The target is a bacterial Pleckstrin homology domain-containing protein.

Target sequence: MGLFDGLMGNASEVKVEDVKKEFGNLLIQNEKIEKAYKLIRDLFIFSNKRLILIDKQGMTGKKIEYHSIPYKNITHFSIETAGTFDLDAELKIWVSGMSEPIGKTFNKQLNIYDVHAVLANYVLTEK

Starting minibinder sequence: GPRIIIHFEPKKNELIASYPEEGADLVRPLMAGLENFRKEALKKLGKNVRLIYKKVKKSPKKSQ

Folding the sequences together gives this model.
């Protein structure tokens, strides 16, 4: 079963070099981008140090917000779905010190299980 | 239709797949992928992740 296999050409996974070209100025010393996923209006950037969420706002996406979340501050997370490529799939991330979880909706072209597994790997790695 | 929740508790190294009985068919295709994740976590990070498959009742409301 290839449900969690990103080798199916997950259209939402983006090349690290493209992300580094656009967002590399956000990185600190000894930080590198290891994986990135593009949602409809959002970009999930996994570095060796933190999760960076880029949220493009507005109808044209001209307003951009950045959320920097150290992996150690992620207390737990979950996905809710009716299937592998369900349009209604939701990822929720609970962050220490925040009253509401961060919620993101995934479209069916993105394998939300792959994103969940990647996030779990980084959270398990600690520090 | 039925939905499942895959919840990860990093401090307990637990990955919990919760599903209602009518959603059991949605879990079966996921099992191989969740097992692959468990194997990769052990191989890459040395972490033993427990996979917990938890059937839940949808009891909206009833006398019990």
């Amino acid at each position: 079963m290839g449900l969690f296999d990103g080798l199916m050409g997950n259209a939402s996974e983006v090349k690290v070099e493209d992300v580094k070209k656009e967002f590399g100025n956000l990185l600190i010393q000894n930080e590198k981008i290891e994986k990135a996923y593009k949602l409809i209006r959002d970009l999930f950037i996994f570095s060796n140090k933190r999760l960076i969420l880029i949220d493009k706002q507005g109808m044209t996406g001209k307003k951009i917000e950045y959320h920097s979340i150290p992996y150690k501050n992620i207390t737990h997370f979950s996905i809710e779905t009716a299937g592998t490529f369900d349009l209604d799939a939701e990822l929720k991330i609970w962050v220490s010190g925040m009253s509401e979880p961060i919620g993101k909706t995934f479209n069916k072209q993105l394998n939300i299980y792959d994103v969940h597994a990647v996030l779990a790997n980084y959270v398990l790695t600690e520090k | 239709g039925p939905r499942i929740i895959i919840h990860f508790e990093p401090k307990k190294n637990e990955l919990i797949a919760s599903y209602p009985e009518e959603g059991a068919d949605l879990v079966r295709p996921l099992m191989a992928g969740l097992e692959n994740f468990r194997k990769e976590a052990l191989k890459k990070l040395g972490k033993n992740v427990r996979l917990i498959y938890k059937k839940v009742k949808k009891s909206p409301k009833k006398s019990q």

All structures and binding effects below are computed rather than measured, and may be mistaken.

## Mutant 1: Arg3→Asn, Ala41→Ser

Arg3→Asn with Ala41→Ser is predicted to make the binder bind the target worse. Binder Arg3, in a loop, forms salt bridges with target Glu80 and Asp86 and hydrogen bonds to the backbone of Glu80 and Asp88. Binder Ala41, in the helix, only grazes target Leu124. The mutant cannot be placed reliably on the target. Losing a positive charge beside an acidic patch is a plausible cause, but the two replacements are not separated.

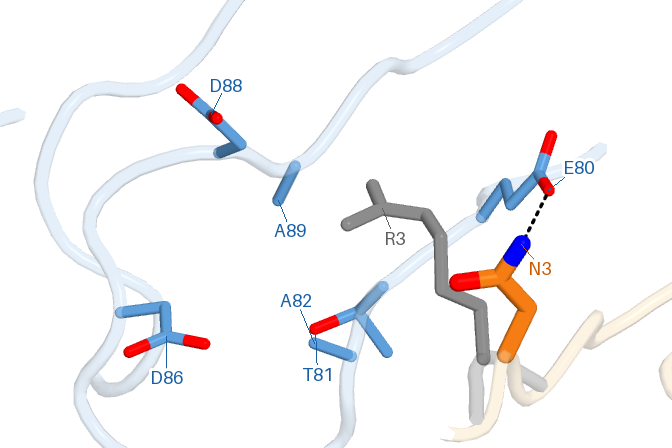
Arg3→Asn near target Glu80, Asp86 and Asp88, with the old side chain gray, the new one orange and target residues blue. The close-ups each come from a single predicted structure, whose polar contacts are dashed; the description keeps to bonds found in a majority of the models.

## Mutant 2: Ile4→Asn

In the model, Ile4→Asn renders the binder less potent at binding the target. Ile4, in the binder's first strand, pairs its backbone with target Thr81 and rests against that residue. No dependable complex emerges with asparagine, which may be too polar, or too poor a strand former, to support this pairing.

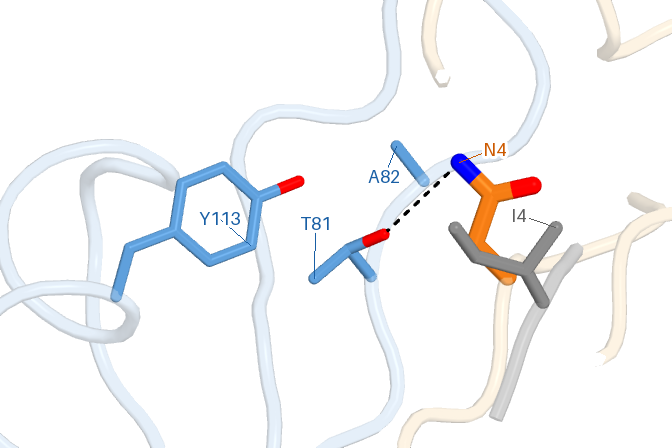
Ile4→Asn beside target Thr81, Ala82 and Tyr113.

## Mutant 3: His7→Gln

On this prediction, His7→Gln would make binding weaker. His7 extends from the binder's first strand to lie against target His76 and Ser78. Flexible glutamine may cover that surface less well than a flat ring, although the mutant's placement is too uncertain to confirm this.

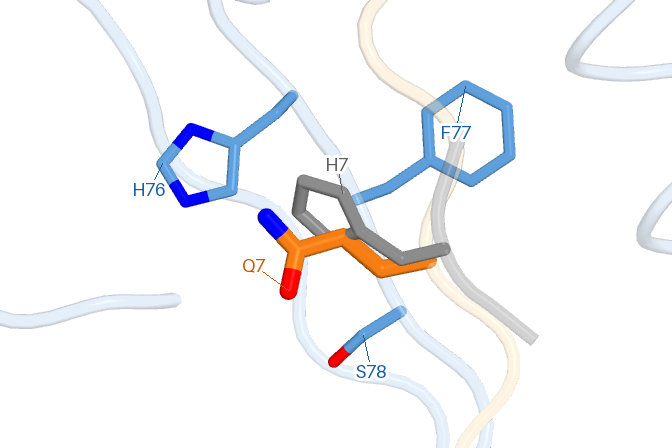
His7→Gln beside target His76, Phe77 and Ser78.

## Mutant 4: Lys47→Trp

Lys47→Trp is expected to make the binder bind worse. This binder loop lysine has only marginal contact with target Leu124 and Glu126, and the mutant has no well-defined binding mode. The contacts do not explain the loss.

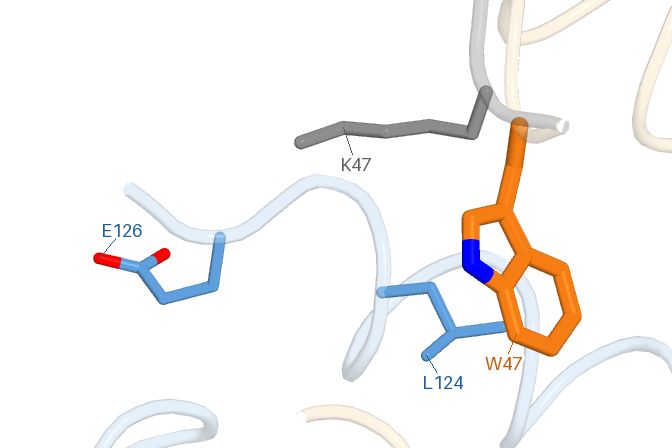
Lys47→Trp near target Leu124 and Glu126.

## Mutant 5: Arg3→Ser

Arg3→Ser renders the binder less potent in its predicted binding. The mutant's position on the target is unresolved, but short, neutral serine cannot reproduce arginine's salt bridges to target Glu80 and Asp86. Because this replacement is made alone, it supports the inference that arginine's charge and reach matter here.

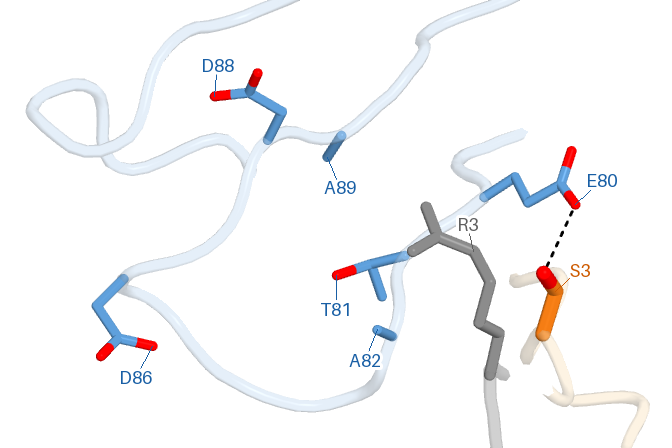
Arg3→Ser near target Glu80, Asp86 and Asp88.

## Mutant 6: Arg3→Val, Ile5→Val

As computed, Arg3→Val with Ile5→Val would weaken binding. Both original binder residues touch target Glu80. The pair removes the charge at position 3 and trims a carbon from strand position 5, leaving no trustworthy pose. The result fits a need for arginine, while the effect of Val5 itself is unknown.

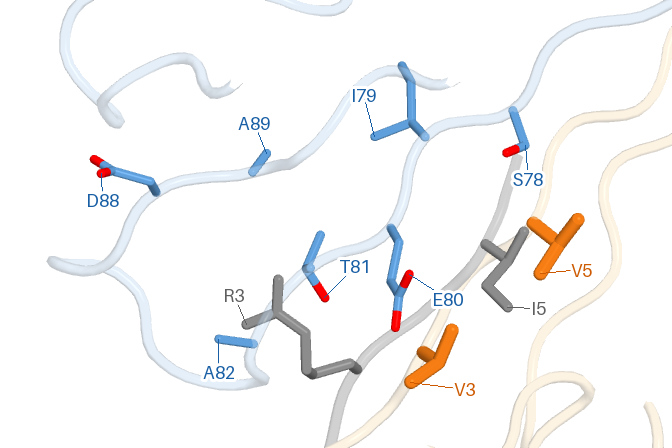
Arg3→Val and Ile5→Val along target Ser78 to Ala82.

## Mutant 7: Arg3→Ala, Ile4→Val

Arg3→Ala with Ile4→Val is predicted to make the binder bind worse. Alanine gives up the salt bridges, and valine, though well suited to a strand, offers target Thr81 less surface than isoleucine. The new contacts cannot be assigned with confidence, nor the loss divided between the replacements. The starting sequence remains the best design so far.

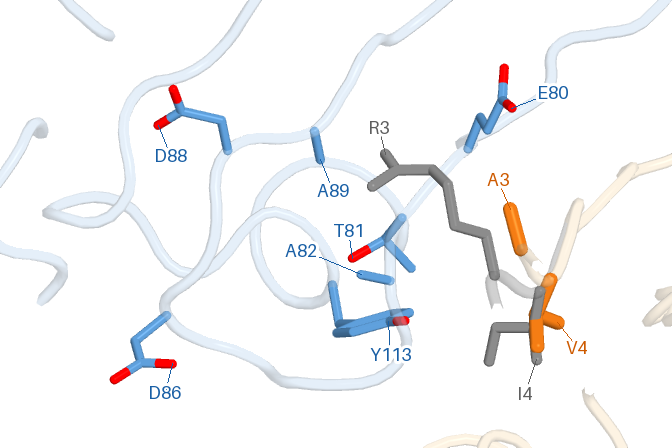
Arg3→Ala and Ile4→Val near target Glu80, Thr81, Asp86 and Tyr113.

## Mutant 8: Pro10→Val, Lys11→Arg

In the model, Pro10→Val with Lys11→Arg renders the binder more potent at binding the target. Pro10, late in the binder's first strand, lies against target Thr75, His76 and Val123. Val10 contacts target Thr75, Phe77 and Val123 and adds a backbone hydrogen bond with Thr75. Valine has the amide hydrogen that proline lacks, so it plausibly extends the strand pairing. Binder Lys11 has no lasting contact and Arg11 only brushes target Leu124, but neither replacement is tested alone.

The binder also shifts. Its Phe8 gains contact with target Ile79 and His116, and its Leu15 with target Phe77. Its Arg3 loses the salt bridge to target Asp86, the hydrogen bond to the Glu80 backbone and the contact with Ala82. Both replacements are carried forward.

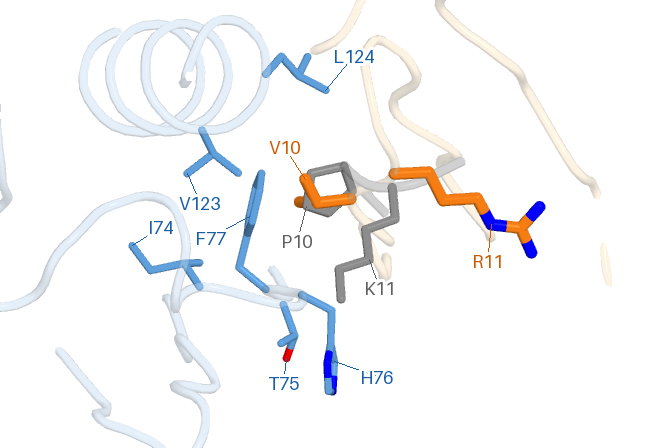
Pro10→Val and Lys11→Arg near target Thr75, Phe77, Val123 and Leu124.

## Mutant 9: Phe8→Leu

On this prediction, Phe8→Leu would make binding much weaker than in the best design so far. Binder Phe8 pairs its backbone with target Phe77 and nestles among Phe77, Ile79 and His116, bridging a target strand and helix. Leucine is hydrophobic but smaller and not aromatic, and it yields no reliable complex. Hydrophobicity alone appears insufficient.

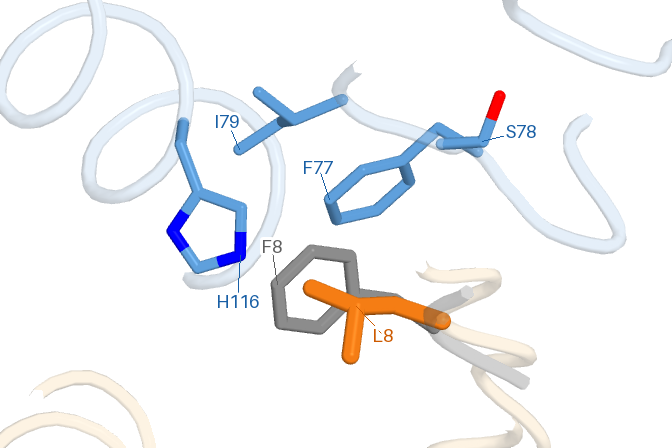
Phe8→Leu among target Phe77, Ile79 and His116.

## Mutant 10: Phe8→Val

Phe8→Val is expected to make the binder bind far worse. Again the binding mode is unresolved. Valine favors strands but is probably too short to span target Phe77, Ile79 and His116 as the ring does, so the binder keeps Phe8.

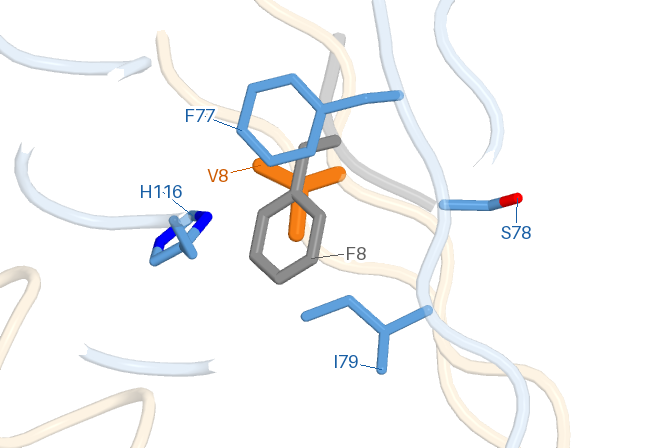
Phe8→Val among target Phe77, Ile79 and His116.

## Mutant 11: Phe37→Ile

Phe37→Ile renders the binder more potent in its predicted binding. In the best design so far, Phe37 on the binder's helix meets target Ala117 and Asn121. Ile37 instead meets Ala120, Asn121 and Leu124 along the same target helix, suggesting that a compact branched side chain fits better between the helices. Elsewhere, binder Leu26 gains a backbone hydrogen bond to target Tyr113, while binder Leu34 loses contact with target Ala117 and Ala120, and binder Lys47 with target Thr125. Ile37 is retained.

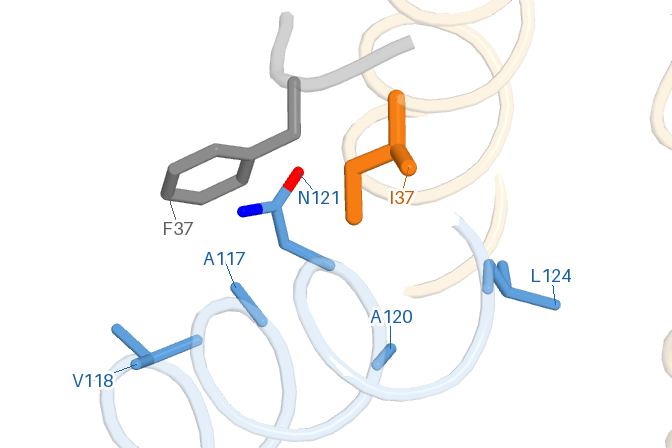
Phe37→Ile facing target Ala117, Ala120, Asn121 and Leu124.

## Mutant 12: Lys62→Trp

As computed, Lys62→Trp would make binding stronger. Lys62, in the binder's terminal loop, forms salt bridges with target Glu80 and Glu90 but sits near the like charge of target Lys92. Trp62 instead lies against target His76 and Trp94 and makes a backbone hydrogen bond to Trp94. Binder Glu9 also gains contact with target His76. Aromatic packing and relief of repulsion may together outweigh the lost salt bridges. Trp62 joins the best design so far.

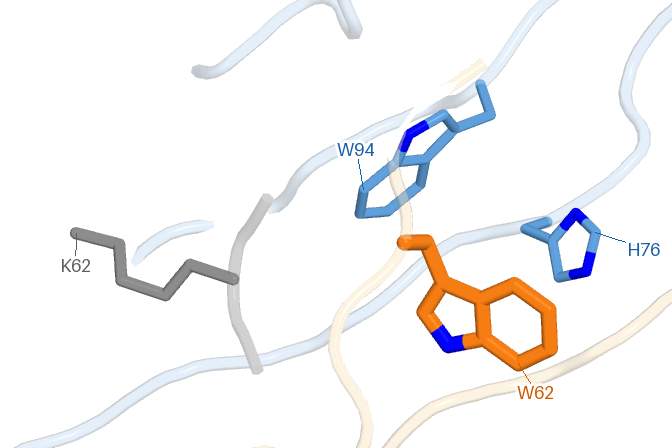
Lys62→Trp near target His76 and Trp94, with the old binder laid onto the new pose.

## Mutant 13: Glu9→Asp

Glu9→Asp is predicted to make the binder bind far worse. Glu9, in the binder's first strand, rests on target His76, whereas Asp9 only skims Thr75 and His76. The binder shifts, gaining contacts through its Ile4 and Ile6, but its Phe8 leaves target His116 and its Leu15 leaves target Phe77 and Leu124. Charge is unchanged, so aspartate's shorter reach or lower strand propensity is the likelier cause.

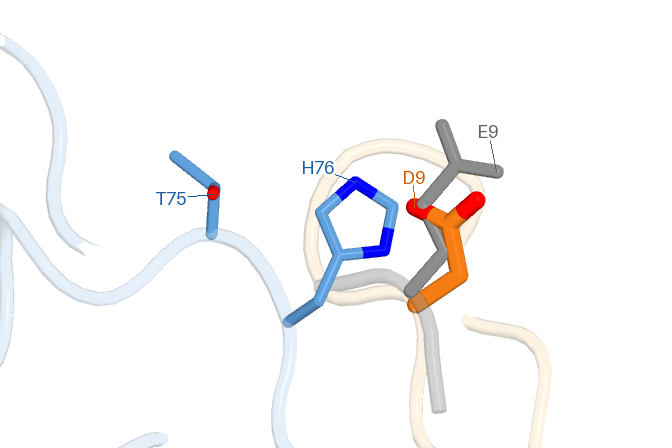
Glu9→Asp beside target Thr75 and His76.

## Mutant 14: Pro29→Lys

In the model, Pro29→Lys renders the binder less potent at binding the target. Either residue at this binder helix position touches target Tyr113. With lysine, binder Leu26 loses its backbone hydrogen bond to that tyrosine, although binder Leu30 gains one to target His116 and binder Leu34 regains target Ala117 and Ala120. Proline may hold this part of the helix in a more favorable shape, and it is kept.

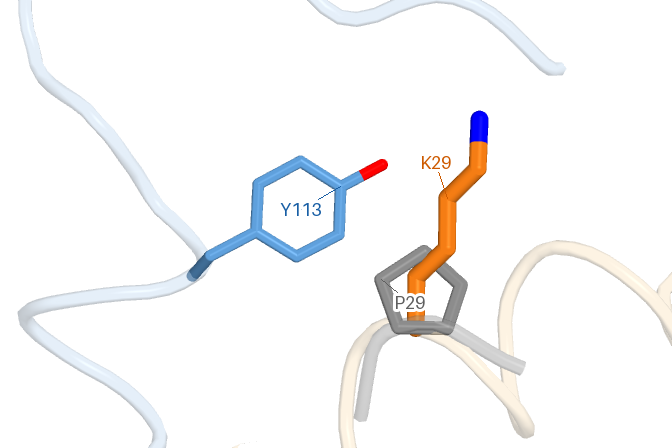
Pro29→Lys beside target Tyr113.

## Mutant 15: Phe8→Leu, Glu40→Asn

On this prediction, Phe8→Leu with Glu40→Asn would make binding much weaker. On the binder's helix, Asn40 forms a hydrogen bond to target Asn121, where Glu40 has no stable contact. Binder Leu8 touches target Tyr113 and His116, and its backbone pairs with Ile79 instead of Phe77.

The strand has slipped by two residues: binder Ile6 now pairs with target Thr81, binder Val10 pairs with target Phe77, and binder Arg3 loses its salt bridge to target Glu80. Since Phe8→Leu alone is also very unfavorable, the ring probably helps set the strand's register.

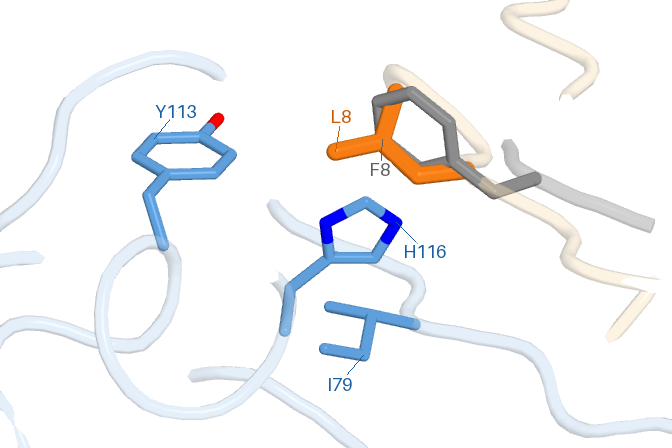
Phe8→Leu near target Ile79, Tyr113 and His116, with the old binder laid onto the new pose.

## Mutant 16: Ser63→Pro

Ser63→Pro is expected to leave binding about the same. Ser63, in the binder's terminal loop, makes glancing contact with target Trp94, while Pro63 settles against target His76. This contact brings no evident benefit, and the replacement is not adopted.

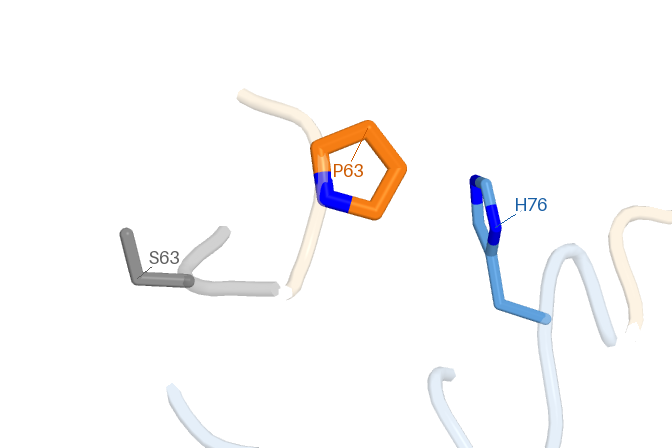
Ser63→Pro near target His76, with the old binder laid onto the new pose.

## Mutant 17: Arg28→Glu, Leu45→Glu

Arg28→Glu with Leu45→Glu renders the binder less potent in its predicted binding. Both lie in the binder's helix. Position 28 has no persistent target contact before or after, whereas Leu45 leans on target Thr125 and Glu45 scarcely reaches it. Lost packing or added negative charge could be responsible, and neither replacement is isolated.

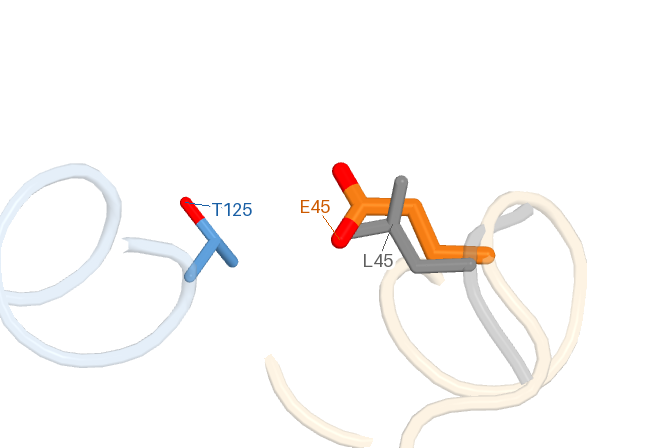
Leu45→Glu beside target Thr125.

## Mutant 18: Ile6→Tyr

As computed, Ile6→Tyr would make binding much weaker. Tyr6, in the binder's first strand, keeps the backbone hydrogen bond with target Ile79 and adds packing against it. Binder Arg3 regains its salt bridge to target Asp86, while binder Glu9 loses target His76. These changes do not account for so large a loss, though the bulky ring may be hard to accommodate.

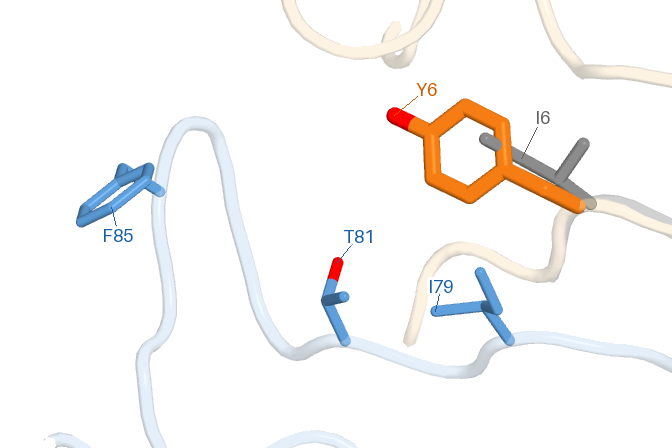
Ile6→Tyr near target Ile79, Thr81 and Phe85.

## Final design

The best design overall carries Pro10→Val, Lys11→Arg, Phe37→Ile and Lys62→Trp. It is predicted to bind far better than the start, with a confidently modelled interface.

Final sequence: GPRIIIHFEVRKNELIASYPEEGADLVRPLMAGLENIRKEALKKLGKNVRLIYKKVKKSPKWSQ

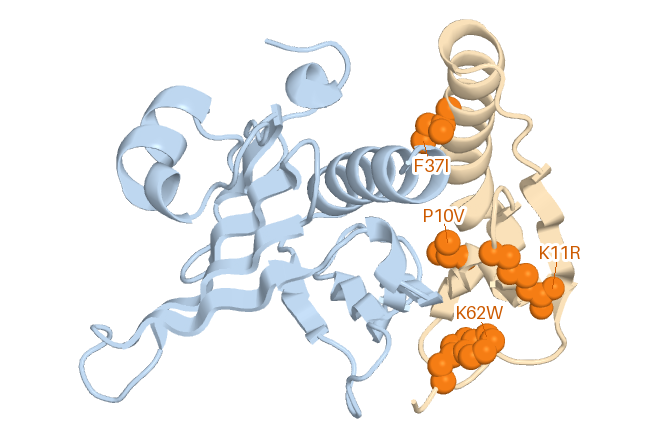
The final complex, with the target pale blue, the binder pale orange and side chains that differ from the start as orange spheres.

## What the predictions favor

The predictions favor a binder strand whose positions 4, 6, 8 and 10 pair with the backbone of target Thr81, Ile79, Phe77 and Thr75, respectively. The preferred side chains are β-branched at 4, 6 and 10, with phenylalanine at 8 reaching target His116. Around these, binder Arg3 complements target Glu80, binder His7 meets target Ser78 and Trp94, and binder Glu9 reaches target His76.

They also favor a nonpolar binder helix face, formed by Pro29, Leu30, Leu34, Ile37 and Leu45, along the target helix from Tyr113 to Thr125, with isoleucine preferred over phenylalanine at 37. Tryptophan at binder position 62 adds an aromatic contact with target His76 and Trp94.

In the binder, they disfavor removing Arg3, shrinking Phe8, shortening Glu9, and introducing asparagine at 4, tyrosine at 6, glutamine at 7, lysine at 29, tryptophan at 47, or glutamates at 28 and 45 together. The largest predicted losses all involve binder positions 6, 8 and 9, in the middle of the paired strand.